# Shaping a nanobody for an acidic face of a DUF2829 protein

This site on a DUF2829 domain-containing protein from Ligilactobacillus mixes many carboxylates with a few basic side chains and exposed nonpolar groups. A binder must cover the nonpolar patches while compensating the charges it takes out of water. All structures and effects described here come from computation, not experiment.

Target sequence: MIEMTIIEAIKAIKDGQAITRKDEIGFGYYIPTDGPGGVEMYEEDGNLLSIRWNPRKDDLIADDWVIVKKITPRKKRYFHN

Starting nanobody, the first lead: QVQLVESGGGLVRPGGSLRLSCAASGSISSMRFMGWYRQAPGKQRELVARIWSGGSTIYADSVKGRFTISRDNAKNAVYLQMNSLKPEDTAVYYCNAVRIGTTSLRYWGQGTQVTVSS

Computed backbone of the complex, before any changes:
């Protein structure tokens, strides 16, 4: 498993992949997008946690980012009641 | 080092409510995520709820709609509001926090007993 900077991970990511911090494997996963929300955040089972992840400084300077395969996003069901 | 201390446990009748508090001796704003786990006698410790630093939450299926996790960075605390309590919720409840960085650190409290009984 190759640990890299967030920039390296974002440049290297392929369709169907996500990035995460090495020690966050099993917990939270991030899919960068060019959409208006930017980076989407998911849990391991594919449930959407956020459409707009707000990175902290320590995320942006970290060198422990890894690329993981096969996060299958599950769209949050939208309700108006 | 950060120390986590749970409080708010006790004995309550089915259908009652309790609010657990997890006080931290250091800043919780740097924690990647924090959560509540529980362990009943003879069972494995299980996740109850988790909250990420950005406010996203997950819950175990058995507690969805009844329990609410929240955090207050100014008070350096995480809470678990437990409503509609059932005998099956009887367990020791543990606060957990994870900091991720160059050296990742995991913190656990000592636990608080919750007993739901008629």
């Amino acid at each position: 498993m190759i640990e890299m900077t967030i920039i390296e991970a974002i440049k290297a990511i392929k369709d169907g992949q996500a990035i995460t911090r090495k020690d966050e494997i099993g917990f939270g996963y991030y899919i960068p997008t060019d959409g208006p929300g930017g980076v989407e955040m998911y849990e391991e089972d594919g449930n959407l946690l956020s459409i707009r992840w707000n990175p902290r400084k320590d995320d942006l300077i970290a060198d422990d980012w890894v690329i993981v395969k096969k996060i299958t996003p599950r769209k949050k069901r939208y309700f108006h009641n | 080092q950060v120390q986590l201390v749970e409080s708010g446990g006790g004995l309550v009748r089915p259908g009652g409510s309790l609010r657990l508090s997890c006080a931290a001796s250091g800043s919780i704003s740097s924690m990647r995520f924090m959560g509540w786990y529980r362990q009943a006698p003879g069972k494995q410790r299980e996740l109850v709820a988790r909250i990420w630093s950005g406010g996203s939450t997950i819950y175990a299926d058995s507690v969805k709609g009844r329990f609410t996790i929240s955090r207050d960075n100014a008070k350096n605390a995480v809470y678990l509001q437990m409503n509609s309590l059932k005998p099956e919720d009887t367990a020791v409840y543990y606060c957990n926090a994870v900091r991720i960085g160059t050296t990742s650190l995991r913190y656990w409290g000592q636990g608080t007993q919750v007993t739901v009984s008629s």

Numbering runs sequentially along each chain, without an antibody scheme. All mutations are in the binder.

## 1. Positions 32 and 52

Owing to arginine 32 to lysine and tryptophan 52 to phenylalanine, the complex is predicted to weaken. In the lead, Arg32 (CDR1) forms salt bridges with target Glu24 and Asp59. Trp52 (CDR2) hydrogen-bonds to that glutamate and covers target Phe27, Met41 and Leu49. Lysine offers fewer hydrogen-bond donors and the phenyl ring none, so either may be responsible. The variant cannot be placed reliably.

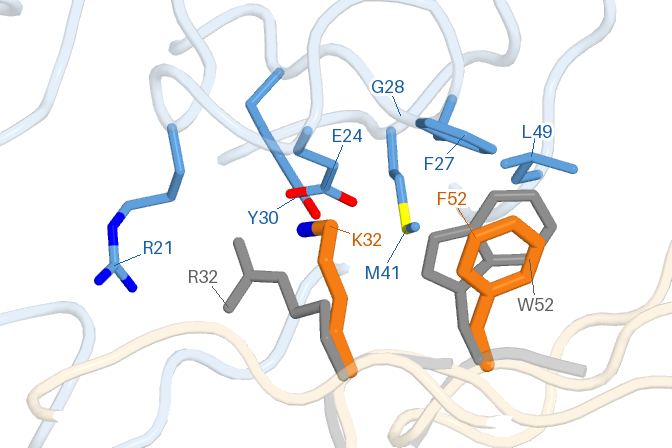
Arginine 32 to lysine and tryptophan 52 to phenylalanine, overlaid on the lead's pose (old side chains gray, new orange), with target Glu24, Phe27, Met41 and Leu49 in blue. In every panel, a dashed line is a polar contact in that particular model; the discussion ignores those that don't recur across predictions.

## 2. Positions 29 and 52

The mutant carrying serine 29 to threonine and tryptophan 52 to leucine is classed as strongly affinity-reducing in the model. Its binding mode is unresolved. Ser29 (CDR1) bonds to target Arg56 through its backbone, which threonine retains, so losing the broad indole is the likelier cause.

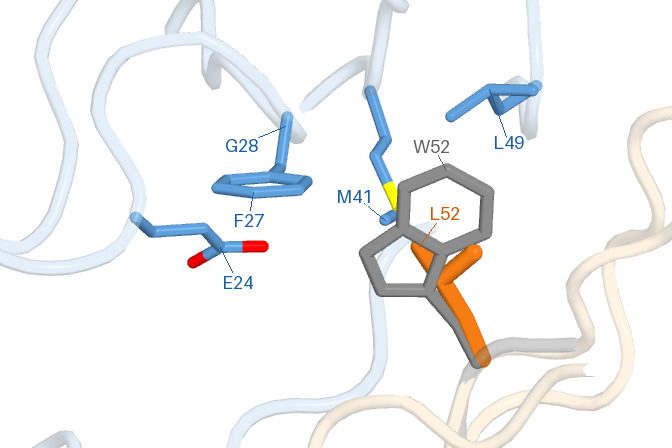
Tryptophan 52 to leucine, overlaid on the lead's pose, near target Phe27, Met41 and Leu49.

## 3. Positions 32 and 101

For arginine 32 to lysine with glycine 101 to alanine, the computed verdict is a severely impaired binder. No dependable pose emerges. Gly101 (CDR3) only grazes target Arg21 and Asp64, but alanine may restrict the loop, and lysine may bridge the target's carboxylates less well than guanidinium.

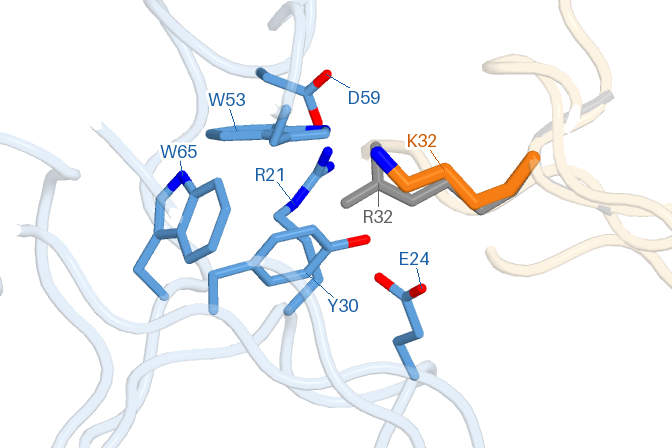
Arginine 32 to lysine, overlaid on the lead's pose, near target Glu24, Tyr30 and Asp59.

## 4. Position 58

In silico, isoleucine 58 to phenylalanine should lower affinity. Ile58 (CDR2) lightly contacts target Glu43 and Leu49. A rigid aromatic ring may fit poorly beside the carboxylate, although the variant's placement is too uncertain to tell.

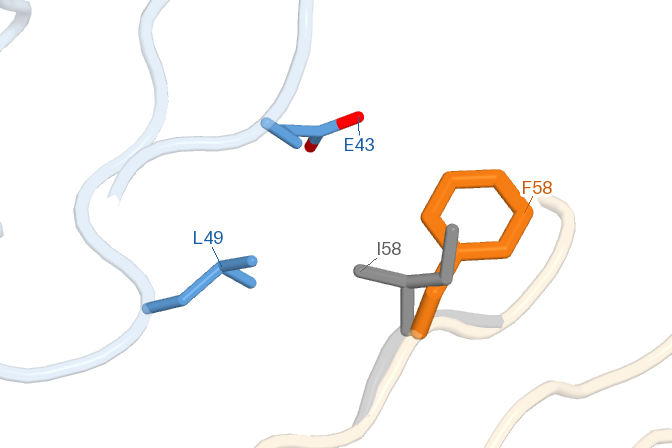
Isoleucine 58 to phenylalanine, overlaid on the lead's pose, beside target Glu43 and Leu49.

## 5. Positions 29 and 50

Once serine 29 to proline and arginine 50 to histidine are made, the modelled interaction is badly undermined. No clear arrangement is found. Proline could distort the backbone that bonds to target Arg56, while histidine shortens the CDR2 side chain that lies against target Phe27.

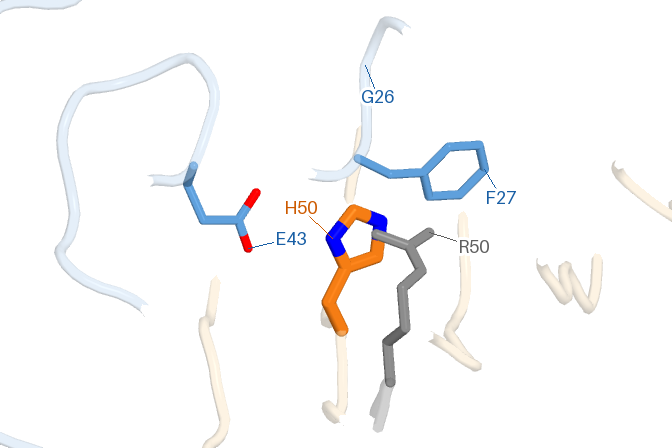
Arginine 50 to histidine near target Phe27 and Glu43.

## 6. Position 53

Owing to serine 53 to glutamine, the predicted complex strengthens, and this variant becomes the current lead. The contacts do not explain the gain. Both CDR2 side chains merely brush target Arg56, and the hydrogen bonds from binder Ser29 to target Arg56 and binder Trp52 to target Glu24 disappear.

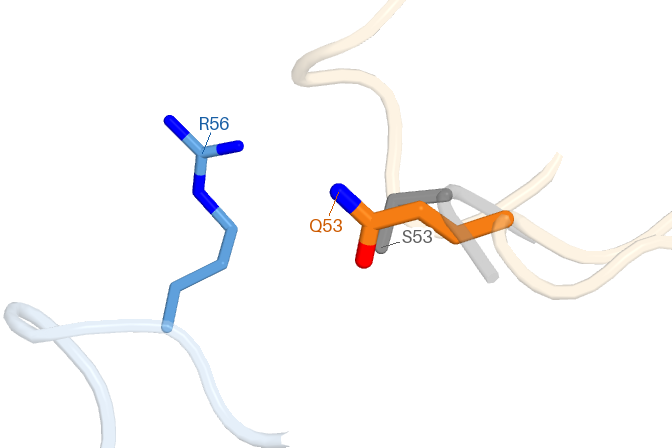
Serine 53 to glutamine beside target Arg56.

## 7. Position 56

Serine 56 to arginine is classified computationally as strongly affinity-reducing. Binder Ser56 (CDR2) rests against target Leu49 and hydrogen-bonds to its backbone. A long, charged side chain may be unable to keep this close contact, and the variant finds no convincing pose.

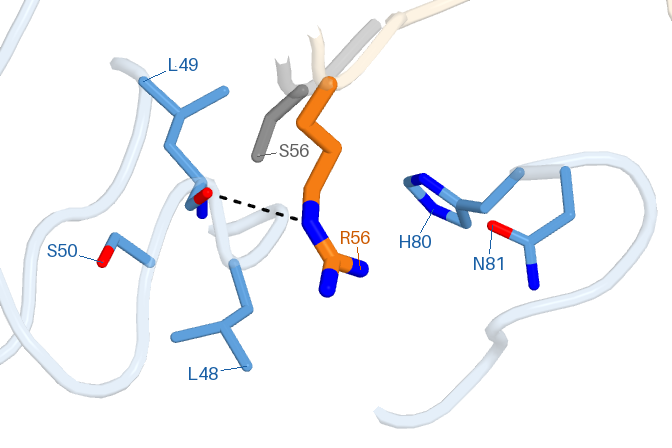
Serine 56 to arginine near target Leu48, Leu49 and Ser50.

## 8. Positions 53 and 102

The variant with glutamine 53 to glutamate and threonine 102 to arginine is judged an improved binder in the model. Binder Glu53 turns a glancing contact with target Arg56 into a salt bridge and hydrogen-bonds to target Trp53, despite nearing target Asp59. In CDR3, Arg102 pairs with target Asp63, where threonine only skimmed target Arg21 and Asp58. Either new charge pair could contribute, and both mutations are carried forward.

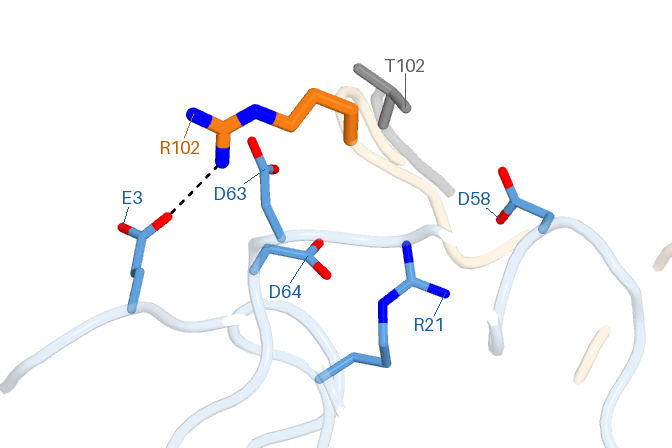
Threonine 102 to arginine among target Arg21, Asp58, Asp63 and Asp64.

## 9. Positions 30 and 58

In silico, serine 30 to threonine with isoleucine 58 to lysine should reduce affinity. Thr30 (CDR1) keeps the backbone bond to target Arg56, and Lys58 adds salt bridges with target Glu43, Glu44 and Asp45. These favorable-looking contacts do not account for the loss, which may reflect an accompanying shift in pose. Neither mutation is kept.

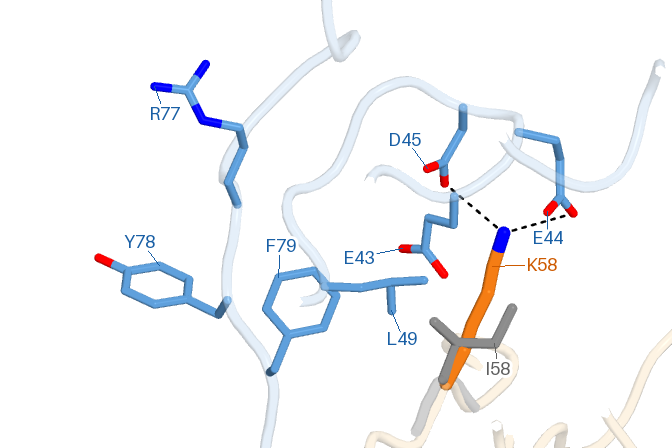
Isoleucine 58 to lysine near target Glu43, Glu44 and Asp45.

## 10. Positions 54 and 58

Once glycine 54 to aspartate and isoleucine 58 to lysine are made, the predicted interaction is strengthened. Both enter the lead. Where isoleucine simply lay against target Glu43, Lys58 again pairs with the acidic run from Glu43 to Asp45. Asp54 (CDR2) grazes target Met41 and Ser50, where glycine had no steady contact, and binder Glu53 no longer crowds target Asp59. Lysine's opposite outcomes here and in round 9 suggest that the accompanying mutation matters.

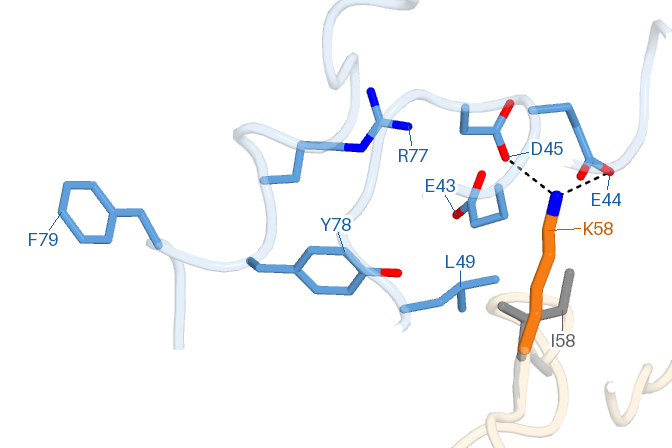
Isoleucine 58 to lysine with target Glu43, Glu44, Asp45 and Leu49.

## 11. Positions 32 and 100

Owing to arginine 32 to lysine and isoleucine 100 to leucine, the modelled complex weakens greatly. Its geometry becomes uncertain. Ile100 (CDR3) nestles against target Arg21, Asp23 and Glu24, and leucine's different branching may spoil that fit. Replacing Arg32 also puts its salt bridges at risk.

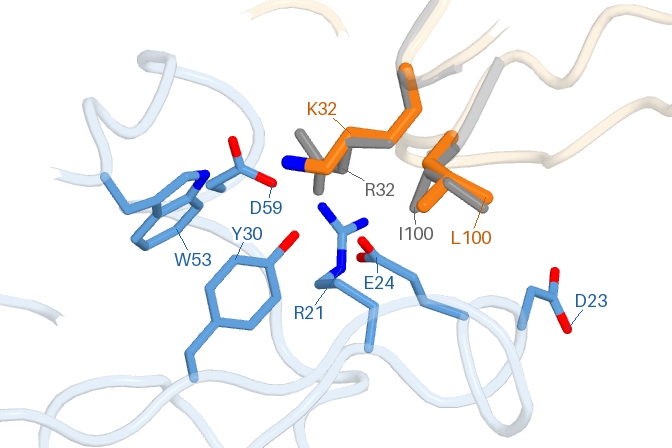
Isoleucine 100 to leucine and arginine 32 to lysine, overlaid on the lead's pose, near target Arg21, Asp23, Glu24 and Asp59.

## 12. Positions 29 and 32

The combination of serine 29 to tryptophan and arginine 32 to lysine is classed as sharply affinity-reducing by prediction. It yields no trustworthy pose. A bulky indole may displace the backbone that meets target Arg56, and lysine may again be a poor substitute between target Glu24 and Asp59.

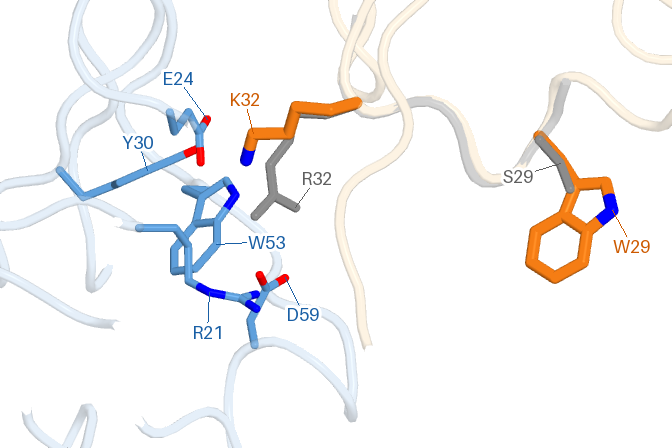
Arginine 32 to lysine and serine 29 to tryptophan, overlaid on the lead's pose, near target Glu24, Trp53 and Asp59.

## 13. Positions 33 and 50

For phenylalanine 33 to glutamine with arginine 50 to serine, the modelled verdict is a heavily impaired binder. Phe33 (CDR1) and Arg50 both lie against target Phe27, and the arginine now also pairs with target Glu44. The smaller polar replacements probably leave that ring uncovered, though no reliable structure is obtained.

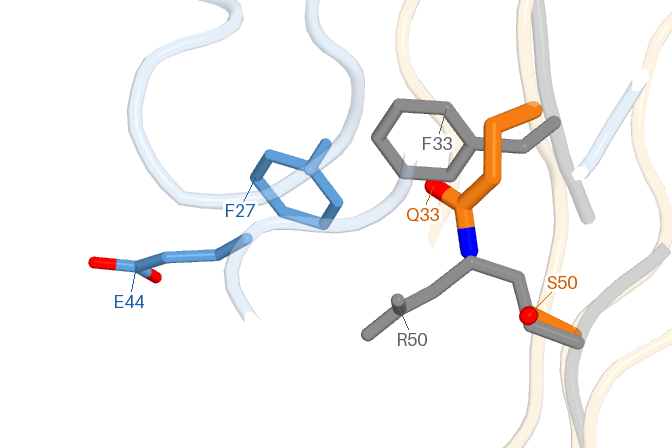
Arginine 50 to serine and phenylalanine 33 to glutamine near target Phe27 and Glu44.

## 14. Position 53

In silico, glutamate 53 to serine should lower affinity substantially. The salt bridge with target Arg56 dwindles to a faint contact, and binder Arg50 loses its pairing with target Glu44. Binder Trp52 regains contacts with target Glu24 and Phe27, evidently without compensating. This isolated mutation supports a real contribution from the carboxylate at position 53.

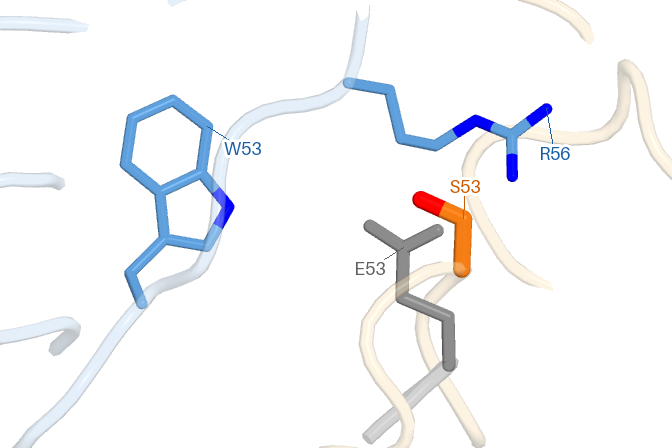
Glutamate 53 to serine beside target Trp53 and Arg56.

## 15. Positions 32 and 102

Once arginine 32 to serine and arginine 102 to lysine are made, the computed interaction is severely undermined. The pose is left undefined. Serine cannot form salt bridges with target Glu24 and Asp59, which is the likelier cause, since Arg102 makes only marginal contacts in the current lead.

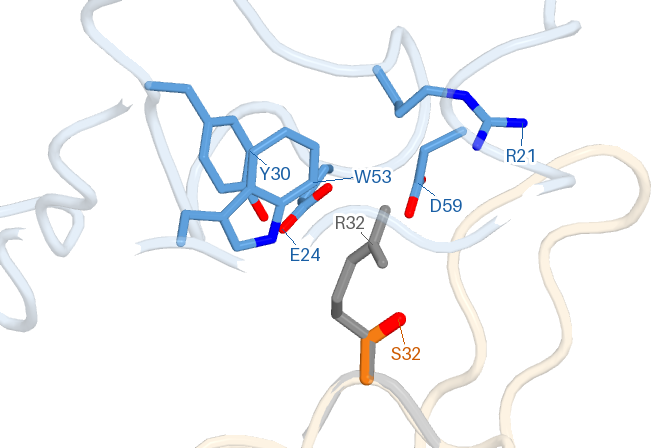
Arginine 32 to serine, overlaid on the lead's pose, near target Arg21, Glu24 and Asp59.

## 16. Position 56

With serine 56 to histidine, the complex is expected to stay about as stable as before, so the lead is unchanged. Histidine preserves the contact and backbone hydrogen bond with target Leu49 and also leans on target Ser50. The position apparently tolerates a compact polar ring better than arginine.

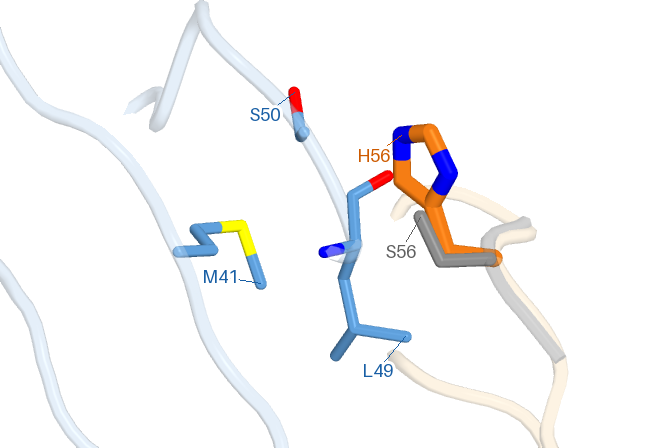
Serine 56 to histidine near target Met41, Leu49 and Ser50.

## 17. Positions 50 and 102

The mutant with arginine 50 to lysine and arginine 102 to lysine is classified as affinity-reducing in the model. Lys50 keeps the salt bridge with target Glu44 but leaves target Phe27, suggesting that charge alone cannot replace the flat guanidinium. Lys102 loses light contacts with target Asp58 and Asp64, which may also contribute.

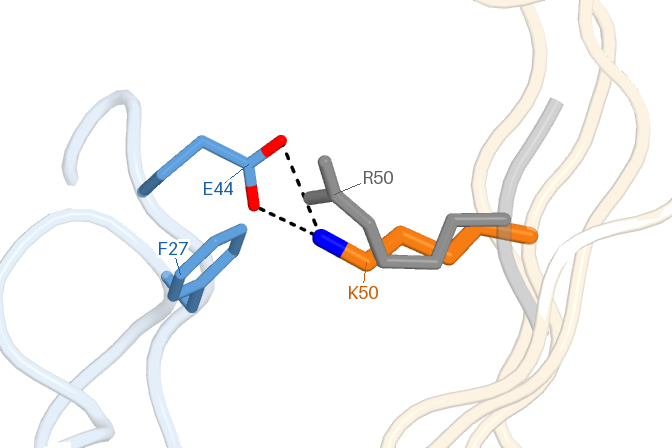
Arginine 50 to lysine near target Phe27 and Glu44.

## 18. Positions 30 and 52

For serine 30 to glutamine with tryptophan 52 to valine, the predicted verdict is a greatly impaired binder. The variant cannot be positioned with confidence. Binder Ser30 only skims target Arg56, whereas Trp52 spans target Met41, Glu43 and Leu49, a surface probably too broad for valine.

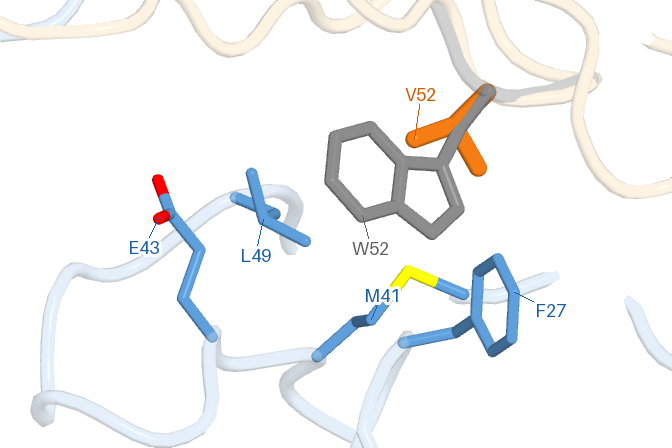
Tryptophan 52 to valine near target Phe27, Met41, Glu43 and Leu49.

## The final design

The best design is the lead from round 10, carrying Glu53, Asp54, Lys58 and Arg102. Its interface is modelled confidently, and its predicted binding is far better than that of the starting nanobody.

Final sequence: QVQLVESGGGLVRPGGSLRLSCAASGSISSMRFMGWYRQAPGKQRELVARIWEDGSTKYADSVKGRFTISRDNAKNAVYLQMNSLKPEDTAVYYCNAVRIGRTSLRYWGQGTQVTVSS

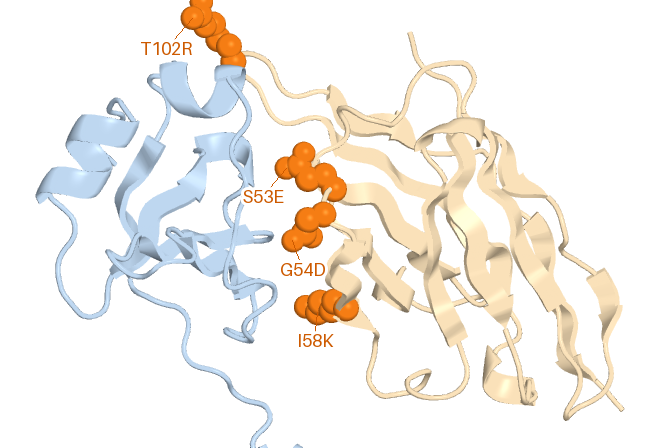
The final complex, with the target pale blue, the binder pale orange and side chains that differ from the start as orange spheres.

## What this target wants

The predictions favor charges matched to their local partners. The best-supported is glutamate at binder position 53, facing target Arg56. The acidic patches are met by binder Arg32 at target Glu24 and Asp59, Arg50 at target Glu44, and Lys58 along target Glu43 to Asp45, although the lysine's benefit depends on context.

They also favor broad side chains over the nonpolar patches: binder Phe33 and Arg50 on target Phe27, and Trp52 over target Met41 and Leu49. Binder Ile100 and Ser104 fit around target Asp23, and position 56 suits serine or histidine bonded to the backbone of target Leu49.

The models disfavor arginine at binder position 56, phenylalanine at 58 and a return to serine at 53. Every variant replacing Arg32, Arg50 or Trp52 also fares worse, even with conservative substitutions, but each carries a second mutation, so the individual importance of these residues remains an inference.